The target is the FAD assembly factor SdhE from Rhodobacterales.

Target sequence: MSGIPYDQLKETPGAHAGETPEHRVKRLAMRSMRRGIKEMDIILTRYADDHLEDMSADELDLYEALLGENDQDLYQWVSGQQDAPEALSELISRIANHMQSR

Starting nanobody, numbered sequentially along the chain: QVQLQESGGGLVQAGGSLRLSCAASGTIVSRNNMGWYRQAPGKEREFVATIKITGKTNYADSVKGRFTISRDNAKNTVYLQMNSLKPEDTAVYYCAVLSGFGSSDTGGPLYWGQGTQVTVSS

Predicted starting complex, target first:
């Protein structure tokens, strides 16, 4: 929630009040794997497998906000076809770099 | 503002024990992964232990079984219990706030404390 633009009503971080950090990580991992397009399935599964457990609470809030975006927008941002919103720009850049790293 | 203050260092004989504390400002300890690092004279700072917000811990091989990281969220404090100390454990020990966005791979240190000296005599 901190650092997220006010008008983001798609999925509010903290909607699962009382959730333990362990349960939150599992829930977000599941949401990363269950996307509406195959490219985003692959990209976000790989990123979450490598990074999700290393995120702070604030970083998990930001990642959860990203997961609330639609998959065509996410793909356009990660592939560089469109600029990401300022609030998500750094995280999108990290995901894009992770996608291409080897 | 992030503030981290280590304490509990000192001089101890080989085989002895010390407990380090890291008092943090605000709610840093409950909301962040935390770590301990150390730097011996003339060497690079090296990883010692981490504790994740999930409660999972990880240790450098050189300290496994001898050191234990823990935290008290109510006191916003992280601890490093150091047992069976060896002369090679001599270093300045630093507390760190870790970020999953710190490096391109795994998370890394974002903020550092001032350090506390640990000296293990033979």
């Amino acid at each position: 929630m901190s650092g997220i633009p006010y008008d983001q009503l798609k999925e509010t971080p903290g909607a699962h009040a009382g959730e333990t950090p362990e349960h939150r990580v599992k829930r977000l991992a599941m949401r990363s794997m269950r996307r509406g397009i195959k490219e985003m399935d692959i990209i976000l599964t790989r990123y979450a497998d490598d990074h999700l457990e290393d995120m702070s609470a604030d970083e998990l809030d930001l990642y959860e906000a990203l997961l609330g975006e639609n998959d065509q927008d996410l793909y356009q941002w990660v592939s560089g076809q469109q600029d990401a919103p300022e609030a998500l720009s750094e995280l999108i850049s990290r995901i894009a770099n992770h996608m291409q790293s080897r | 503002q992030v503030q981290l203050q280590e304490s509990g260092g000192g001089l101890v004989q080989a085989g002895g024990s010390l407990r380090l504390s890291c008092a943090a400002s605000g709610t840093i300890v409950s909301r962040n992964n935390m770590g301990w690092y150390r730097q011996a004279p003339g060497k690079e700072r090296e990883f010692v232990a981490t504790i994740k917000i999930t409660g999972k811990t990880n240790y450098a091989d050189s300290v496994k079984g001898r050191f234990t990281i823990s935290r008290d969220n109510a006191k916003n404090t992280v601890y490093l219990q150091m047992n069976s100390l060896k002369p090679e454990d001599t270093a300045v020990y630093y507390c760190a706030v870790l970020s999953g966005f710190g490096s391109s791979d795994t998370g890394g240190p974002l903020y550092w404390g001032q350090g506390t000296q640990v000296t293990v005599s033979s």

All structures here are computed, so read every effect on binding as a prediction, not a measurement.

## Variant 1: G100N

The template, meaning the best design so far, begins as the starting nanobody. Its CDR3 residue Gly100 hydrogen-bonds through its backbone to target Asp54 and Glu59. What happens to binding if we introduce G100N?

Prediction: Binding decreases sharply. No reliable pose emerges, perhaps because this spot has little room for a side chain. The template stays.

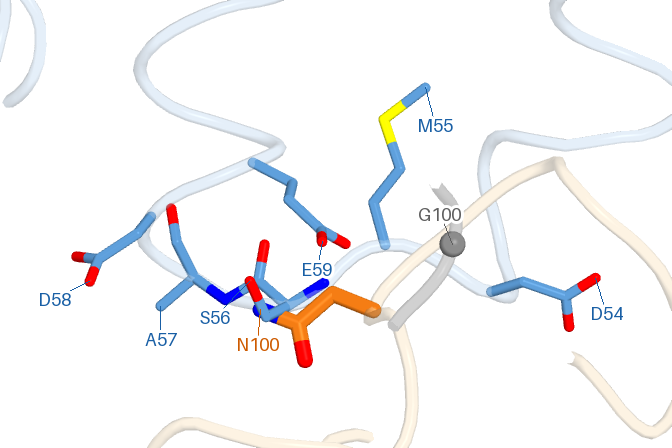
G100N near target Asp54 and Glu59, overlaid on the template's pose, with the old side chain gray, the new one orange and target residues blue. In every panel, a dashed line is a polar contact in that particular model; a bond that most other predictions lack is treated as absent in the text.

## Variant 2: G107Y

Gly107 in CDR3 only grazes target Asp54. Judge G107Y: does binding drop?

Prediction: Yes, it drops. Tyr107 packs against target Asp54, and binder Phe101 gains a backbone hydrogen bond to target Glu59. These added contacts do not explain the loss.

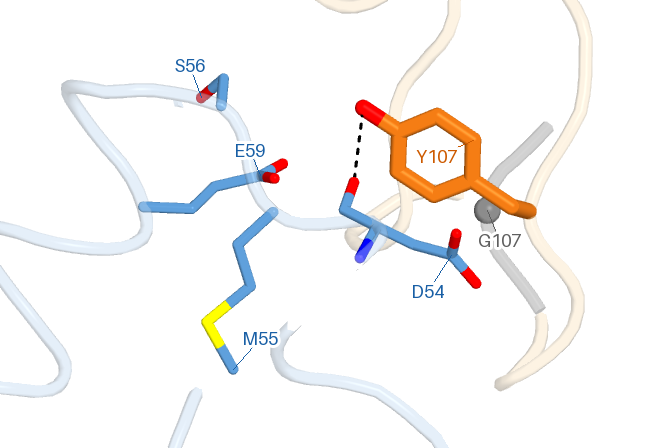
G107Y with target Asp54, Met55, Ser56 and Glu59.

## Variant 3: F101M and S104G

In CDR3, Phe101 rests against target Met55, Glu59, Leu62, Leu91 and Arg94, whose contact includes a hydrogen bond to the binder backbone. Ser104 brushes target His51. Would F101M with S104G bind more weakly than the template, or more strongly?

Prediction: Weaker, most likely. Met101 merely skims target Tyr47, and Gly104 has no lasting contact. Losing the ring's packing is a plausible cause, though the mutations are not separated.

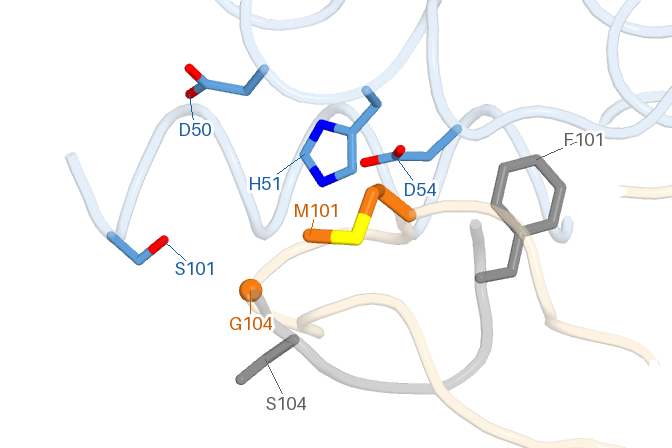
F101M and S104G with target Asp50, His51 and Asp54.

## Variant 4: G102K and G107M

CDR3 residues Gly102 and Gly107 lightly touch target Arg94 and Asp54, respectively. What happens if we introduce G102K and G107M?

Prediction: Binding increases, and this variant becomes the template. Lys102 still only grazes target Arg94, while Met107 packs against target Asp54. That packing may help, but this pair alone cannot assign the credit.

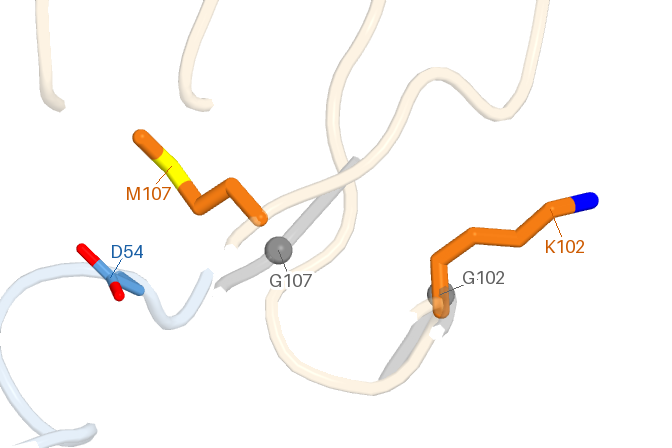
G102K and G107M with target Asp54.

## Variant 5: K102T

Lys102 makes only glancing contact with target Arg94. Judge K102T: does binding drop?

Prediction: No, it climbs, and Thr102 joins the template. Its backbone hydrogen-bonds to target Arg94, and binder Asp105 gains hydrogen bonds to target His51 and His98. Threonine may settle the loop while removing a positive charge near the arginine.

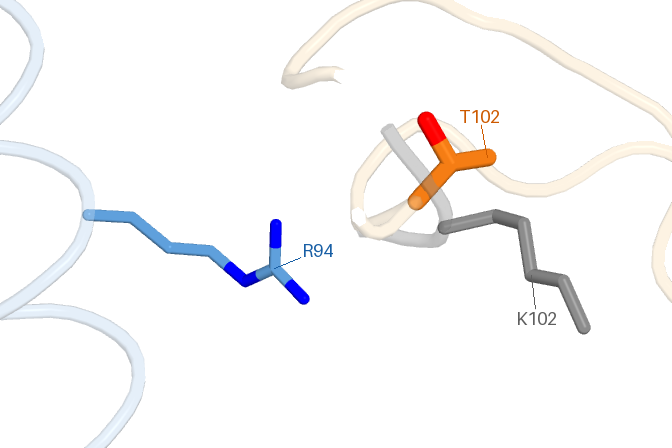
K102T with target Arg94.

## Variant 6: T102G and S104R

Thr102 has its backbone bond to target Arg94, while Ser104 now has no stable contact. Would T102G with S104R bind more weakly or more strongly?

Prediction: Much weaker, most likely. Gly102 loses the bond, and Arg104 just brushes target His51. Binder Phe101 picks up target Leu62, but binder Asp105 loses hydrogen bonds to both histidines. Either mutation could be unsettling the loop.

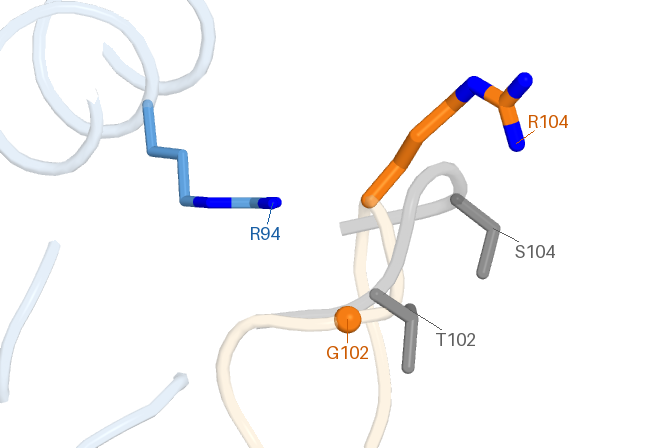
T102G and S104R with target Arg94.

## Variant 7: F101M and T102K

Phe101 packs against target Met55, Glu59, Leu91 and Arg94, and both it and Thr102 make backbone bonds to that arginine. What happens with F101M and T102K?

Prediction: Binding decreases steeply. Met101 lies against target Glu59, Leu62, Leu91 and Arg94 but misses Met55. Both backbone bonds disappear, as does a bond from binder Asp105 to target His51. Lys102 already trailed threonine, and methionine probably deepens the loss.

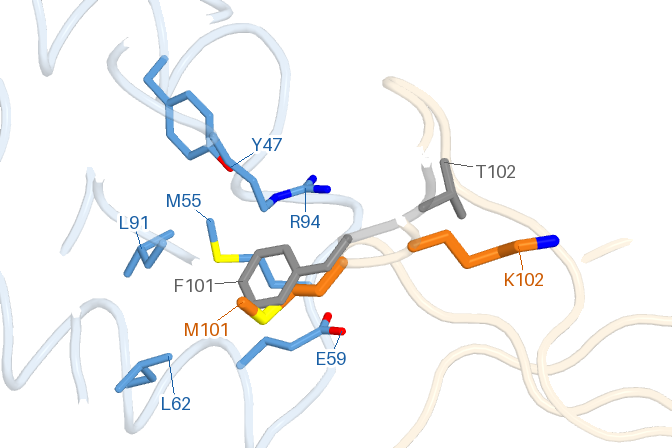
F101M and T102K with target Met55, Glu59, Leu62, Leu91 and Arg94.

## Variant 8: N33L

Asn33 in CDR1 hydrogen-bonds to the backbone of target Asp54. Judge N33L: does binding drop?

Prediction: Yes, it drops heavily. Leu33 packs against target Asp54, but its side chain cannot hydrogen-bond. Binder Gly100 and Phe101 trade their backbone bonds with target Asp54 and Arg94 for bonds with His51 and Tyr47, and binder Thr102 loses its own. Despite a new salt bridge from binder Lys52 to target Glu53, the interface seems to have lost an anchor.

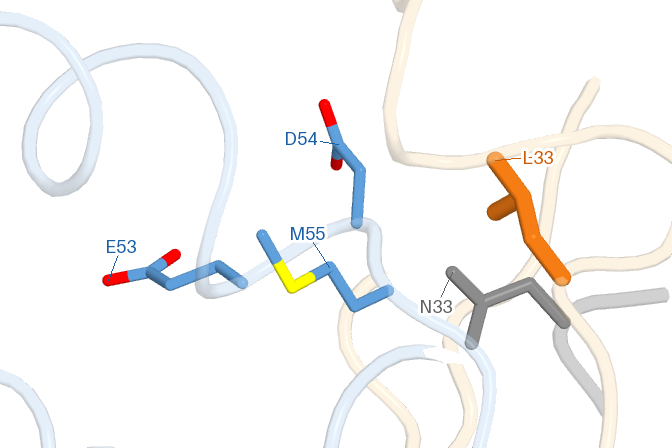
N33L with target Glu53, Asp54 and Met55.

## Variant 9: L110K

Leu110, late in CDR3, has no persistent contact with the target. Would L110K bind more weakly or more strongly?

Prediction: Stronger, most likely, and Lys110 enters the template. It makes no stable contact either, so contacts do not explain the gain. Long-range attraction to this acidic target surface is one possibility.

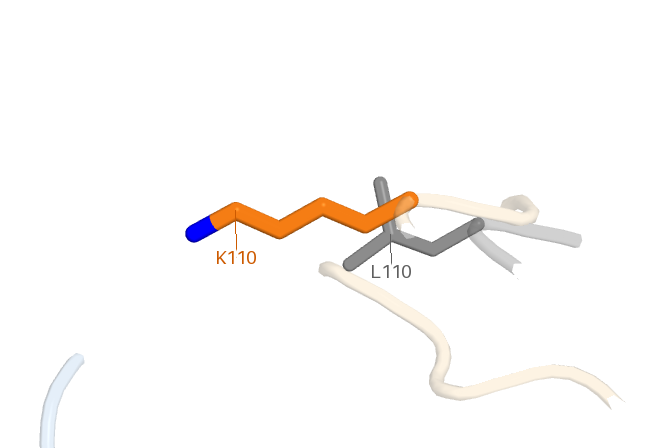
L110K, with no target residue close enough to draw.

## Variant 10: T102I

Thr102 bonds to target Arg94 through its backbone. What happens if we introduce T102I?

Prediction: Binding decreases. Ile102 only grazes target Arg94, which bonds to binder Ser103 instead. Binder Asp105 loses its bonds to target His51, and binder Lys56 stops packing against target Glu53. Both side chains are branched, so threonine's hydroxyl or smaller size may matter.

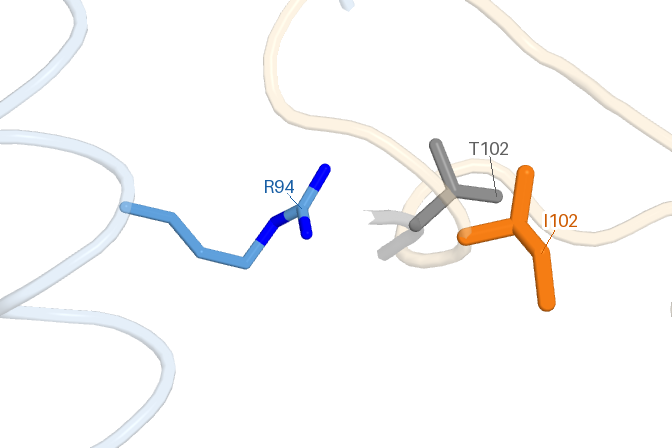
T102I with target Arg94.

## Variant 11: G100N and T106V

Gly100 holds target Asp54 and Glu59 through its backbone, while Thr106 in CDR3 has no regular partner. Judge G100N with T106V: does binding drop?

Prediction: Yes, it drops a long way, and no dependable pose is found. G100N did this alone earlier, so the effect of T106V remains unknown.

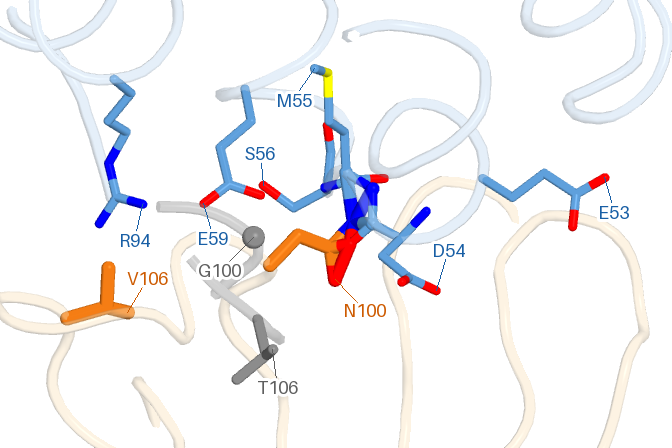
G100N and T106V with target Asp54, Glu59 and Arg94.

## Variant 12: T102E and D105Y

Thr102 bonds to target Arg94, and Asp105 in CDR3 to target His51 and His98. Would T102E with D105Y bind more weakly or more strongly?

Prediction: Much weaker, most likely. Despite its opposite charge, Glu102 only skims target Arg94, and Tyr105 does the same with target His51. The lost hydrogen bonds probably matter, but the blame cannot be divided.

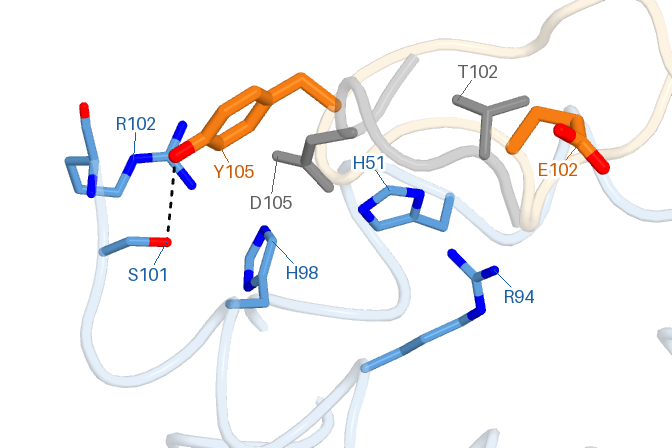
D105Y and T102E with target His51, Arg94 and His98.

## Variant 13: K52Q and F101Y

Lys52 in CDR2 packs against target Glu53 and forms a salt bridge with target Asp54. Phe101 sits among target Met55, Glu59, Leu91 and Arg94. What happens with K52Q and F101Y?

Prediction: Binding decreases greatly, with no trustworthy pose. Glutamine lacks the charge for a salt bridge, and tyrosine adds a hydroxyl at a partly nonpolar site. Either could be responsible.

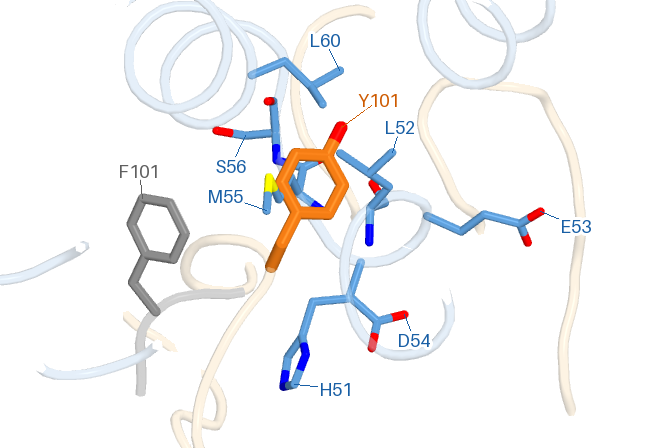
F101Y overlaid on the template's pose, with target Glu53, Asp54 and Met55.

## Variant 14: G100N

Gly100 keeps its backbone bonds to target Asp54 and Glu59 in the current template. Judge G100N alone here: does binding drop?

Prediction: Yes, it drops sharply. Asn100 hydrogen-bonds to target His51 and Glu59 and packs against His51, Asp54 and Met55, but the backbone bond to Asp54 is gone. Binder Phe101 loses target Met55, and binder Asp105 loses its backbone bond to target His51. The new side chain seems to displace better contacts.

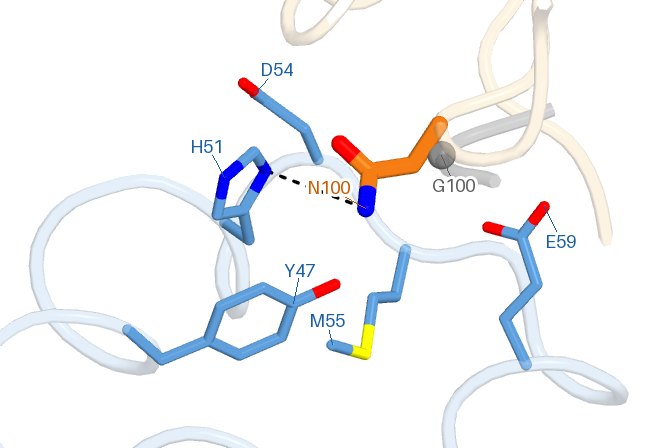
G100N with target His51, Asp54, Met55 and Glu59.

## Variant 15: K52D

Lys52 lies against target Glu53 and pairs its charge with target Asp54. Would K52D bind more weakly or more strongly?

Prediction: Far weaker, most likely. No convincing pose forms, probably because aspartate removes the salt bridge and faces two acids that repel it.

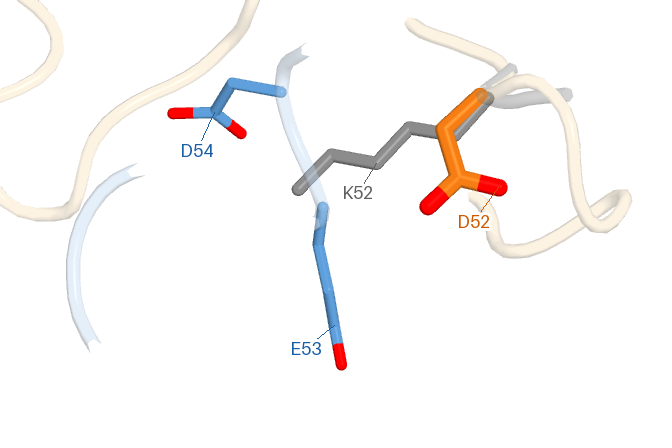
K52D overlaid on the template's pose, with target Glu53 and Asp54.

## Variant 16: T102W and M107R

Thr102 bonds to target Arg94, and Met107 packs against target Asp54. What happens with T102W and M107R?

Prediction: Binding decreases substantially. Trp102 packs against target Arg94 without the backbone bond, and Arg107 brings a like charge near that arginine. Binder Asp105 also loses its bonds to target His51. Bulk and repulsion may both contribute.

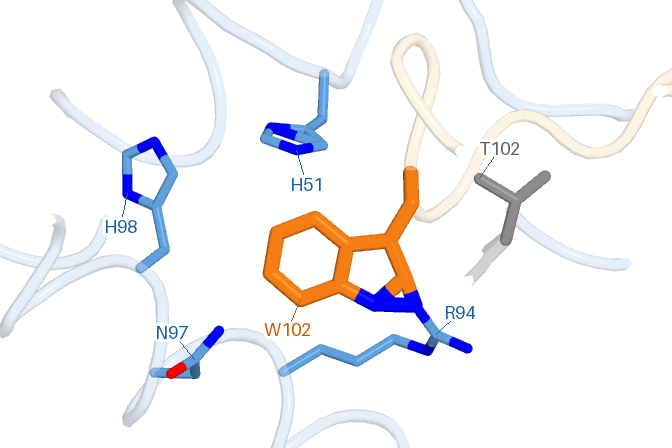
T102W with target His51, Arg94, Asn97 and His98.

## Variant 17: M107G

Met107 rests against target Asp54. Judge M107G: does binding drop?

Prediction: Yes, it drops. Gly107 has no lasting contact, and binder Asp105 loses a bond to target His51, although binder Lys52 gains a salt bridge to target Glu53. This isolates a benefit from methionine. Tyrosine also packed here yet trailed glycine, so a slim, flexible shape may be what counts.

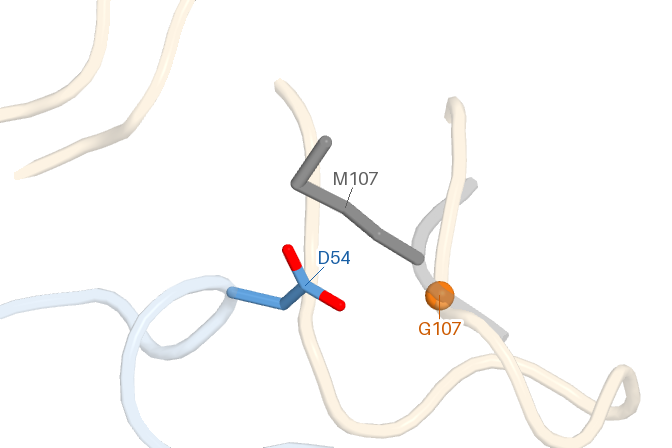
M107G with target Asp54.

## Variant 18: S103P

Ser103 in CDR3 just brushes target Arg94. Would S103P bind more weakly or more strongly?

Prediction: Probably neither; the two are roughly equal, and the template stays. Pro103 keeps the light contact, while binder Asp105 loses its bond to target His98, suggesting that this bond is dispensable here.

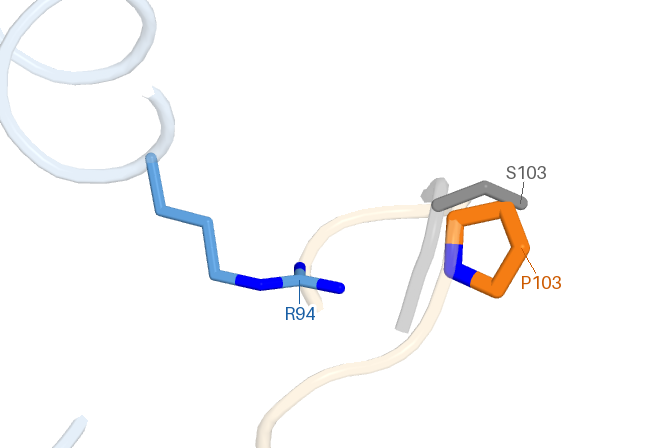
S103P with target Arg94.

## Variant 19: G100P

Gly100 uses its backbone to bond with target Asp54 and Glu59. What happens if we introduce G100P?

Prediction: Binding decreases severely, and no reliable pose remains. Proline lacks a backbone NH and restricts the chain's shape, which probably disrupts this close fit.

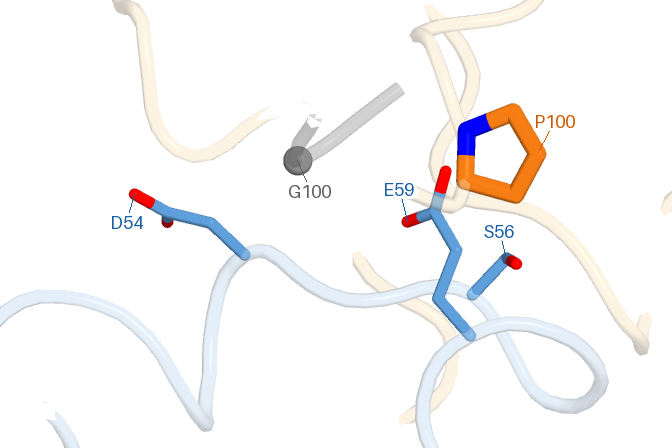
G100P overlaid on the template's pose, with target Asp54, Ser56 and Glu59.

## What this target wants

The best design is variant 9, carrying G102T, G107M and L110K. It has a confidently modelled interface and is predicted to bind far better than the start.

Final sequence: QVQLQESGGGLVQAGGSLRLSCAASGTIVSRNNMGWYRQAPGKEREFVATIKITGKTNYADSVKGRFTISRDNAKNTVYLQMNSLKPEDTAVYYCAVLSGFTSSDTMGPKYWGQGTQVTVSS

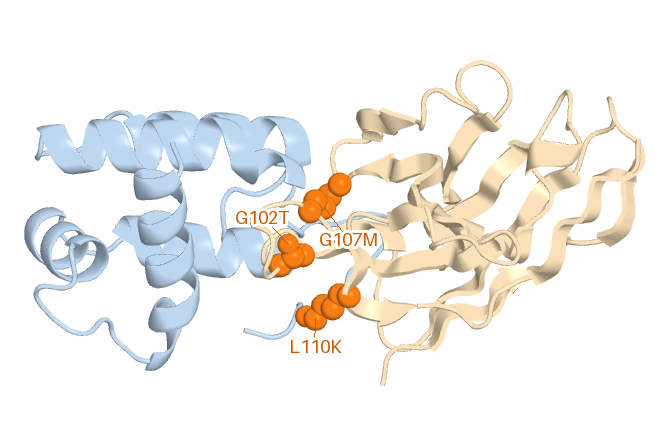
The final complex, with the target pale blue, the binder pale orange and the changed side chains as orange spheres.

The predictions favor a binder built around target Asp54, with Asn33 bonding to its backbone, Lys52 pairing with its charge, Gly100 fitting closely and Met107 packing against it. Binder Arg31 and Lys56, never mutated, add salt bridges to target Asp58 and Asp61 and to Glu53, respectively.

They also favor Phe101 against target Met55 and Leu91, small polar Thr102 beside target Arg94, and Asp105 at target His51, although binder positions 101 and 105 were changed only in pairs. Lysine is preferred to leucine at binder position 110, and 103 tolerates proline.

In the binder, the predictions argue against replacing Gly100, and against an acid at 52, leucine at 33, larger side chains at 102 and tyrosine at 107. Extra contacts appear to offer little when they cost the existing hydrogen bonds.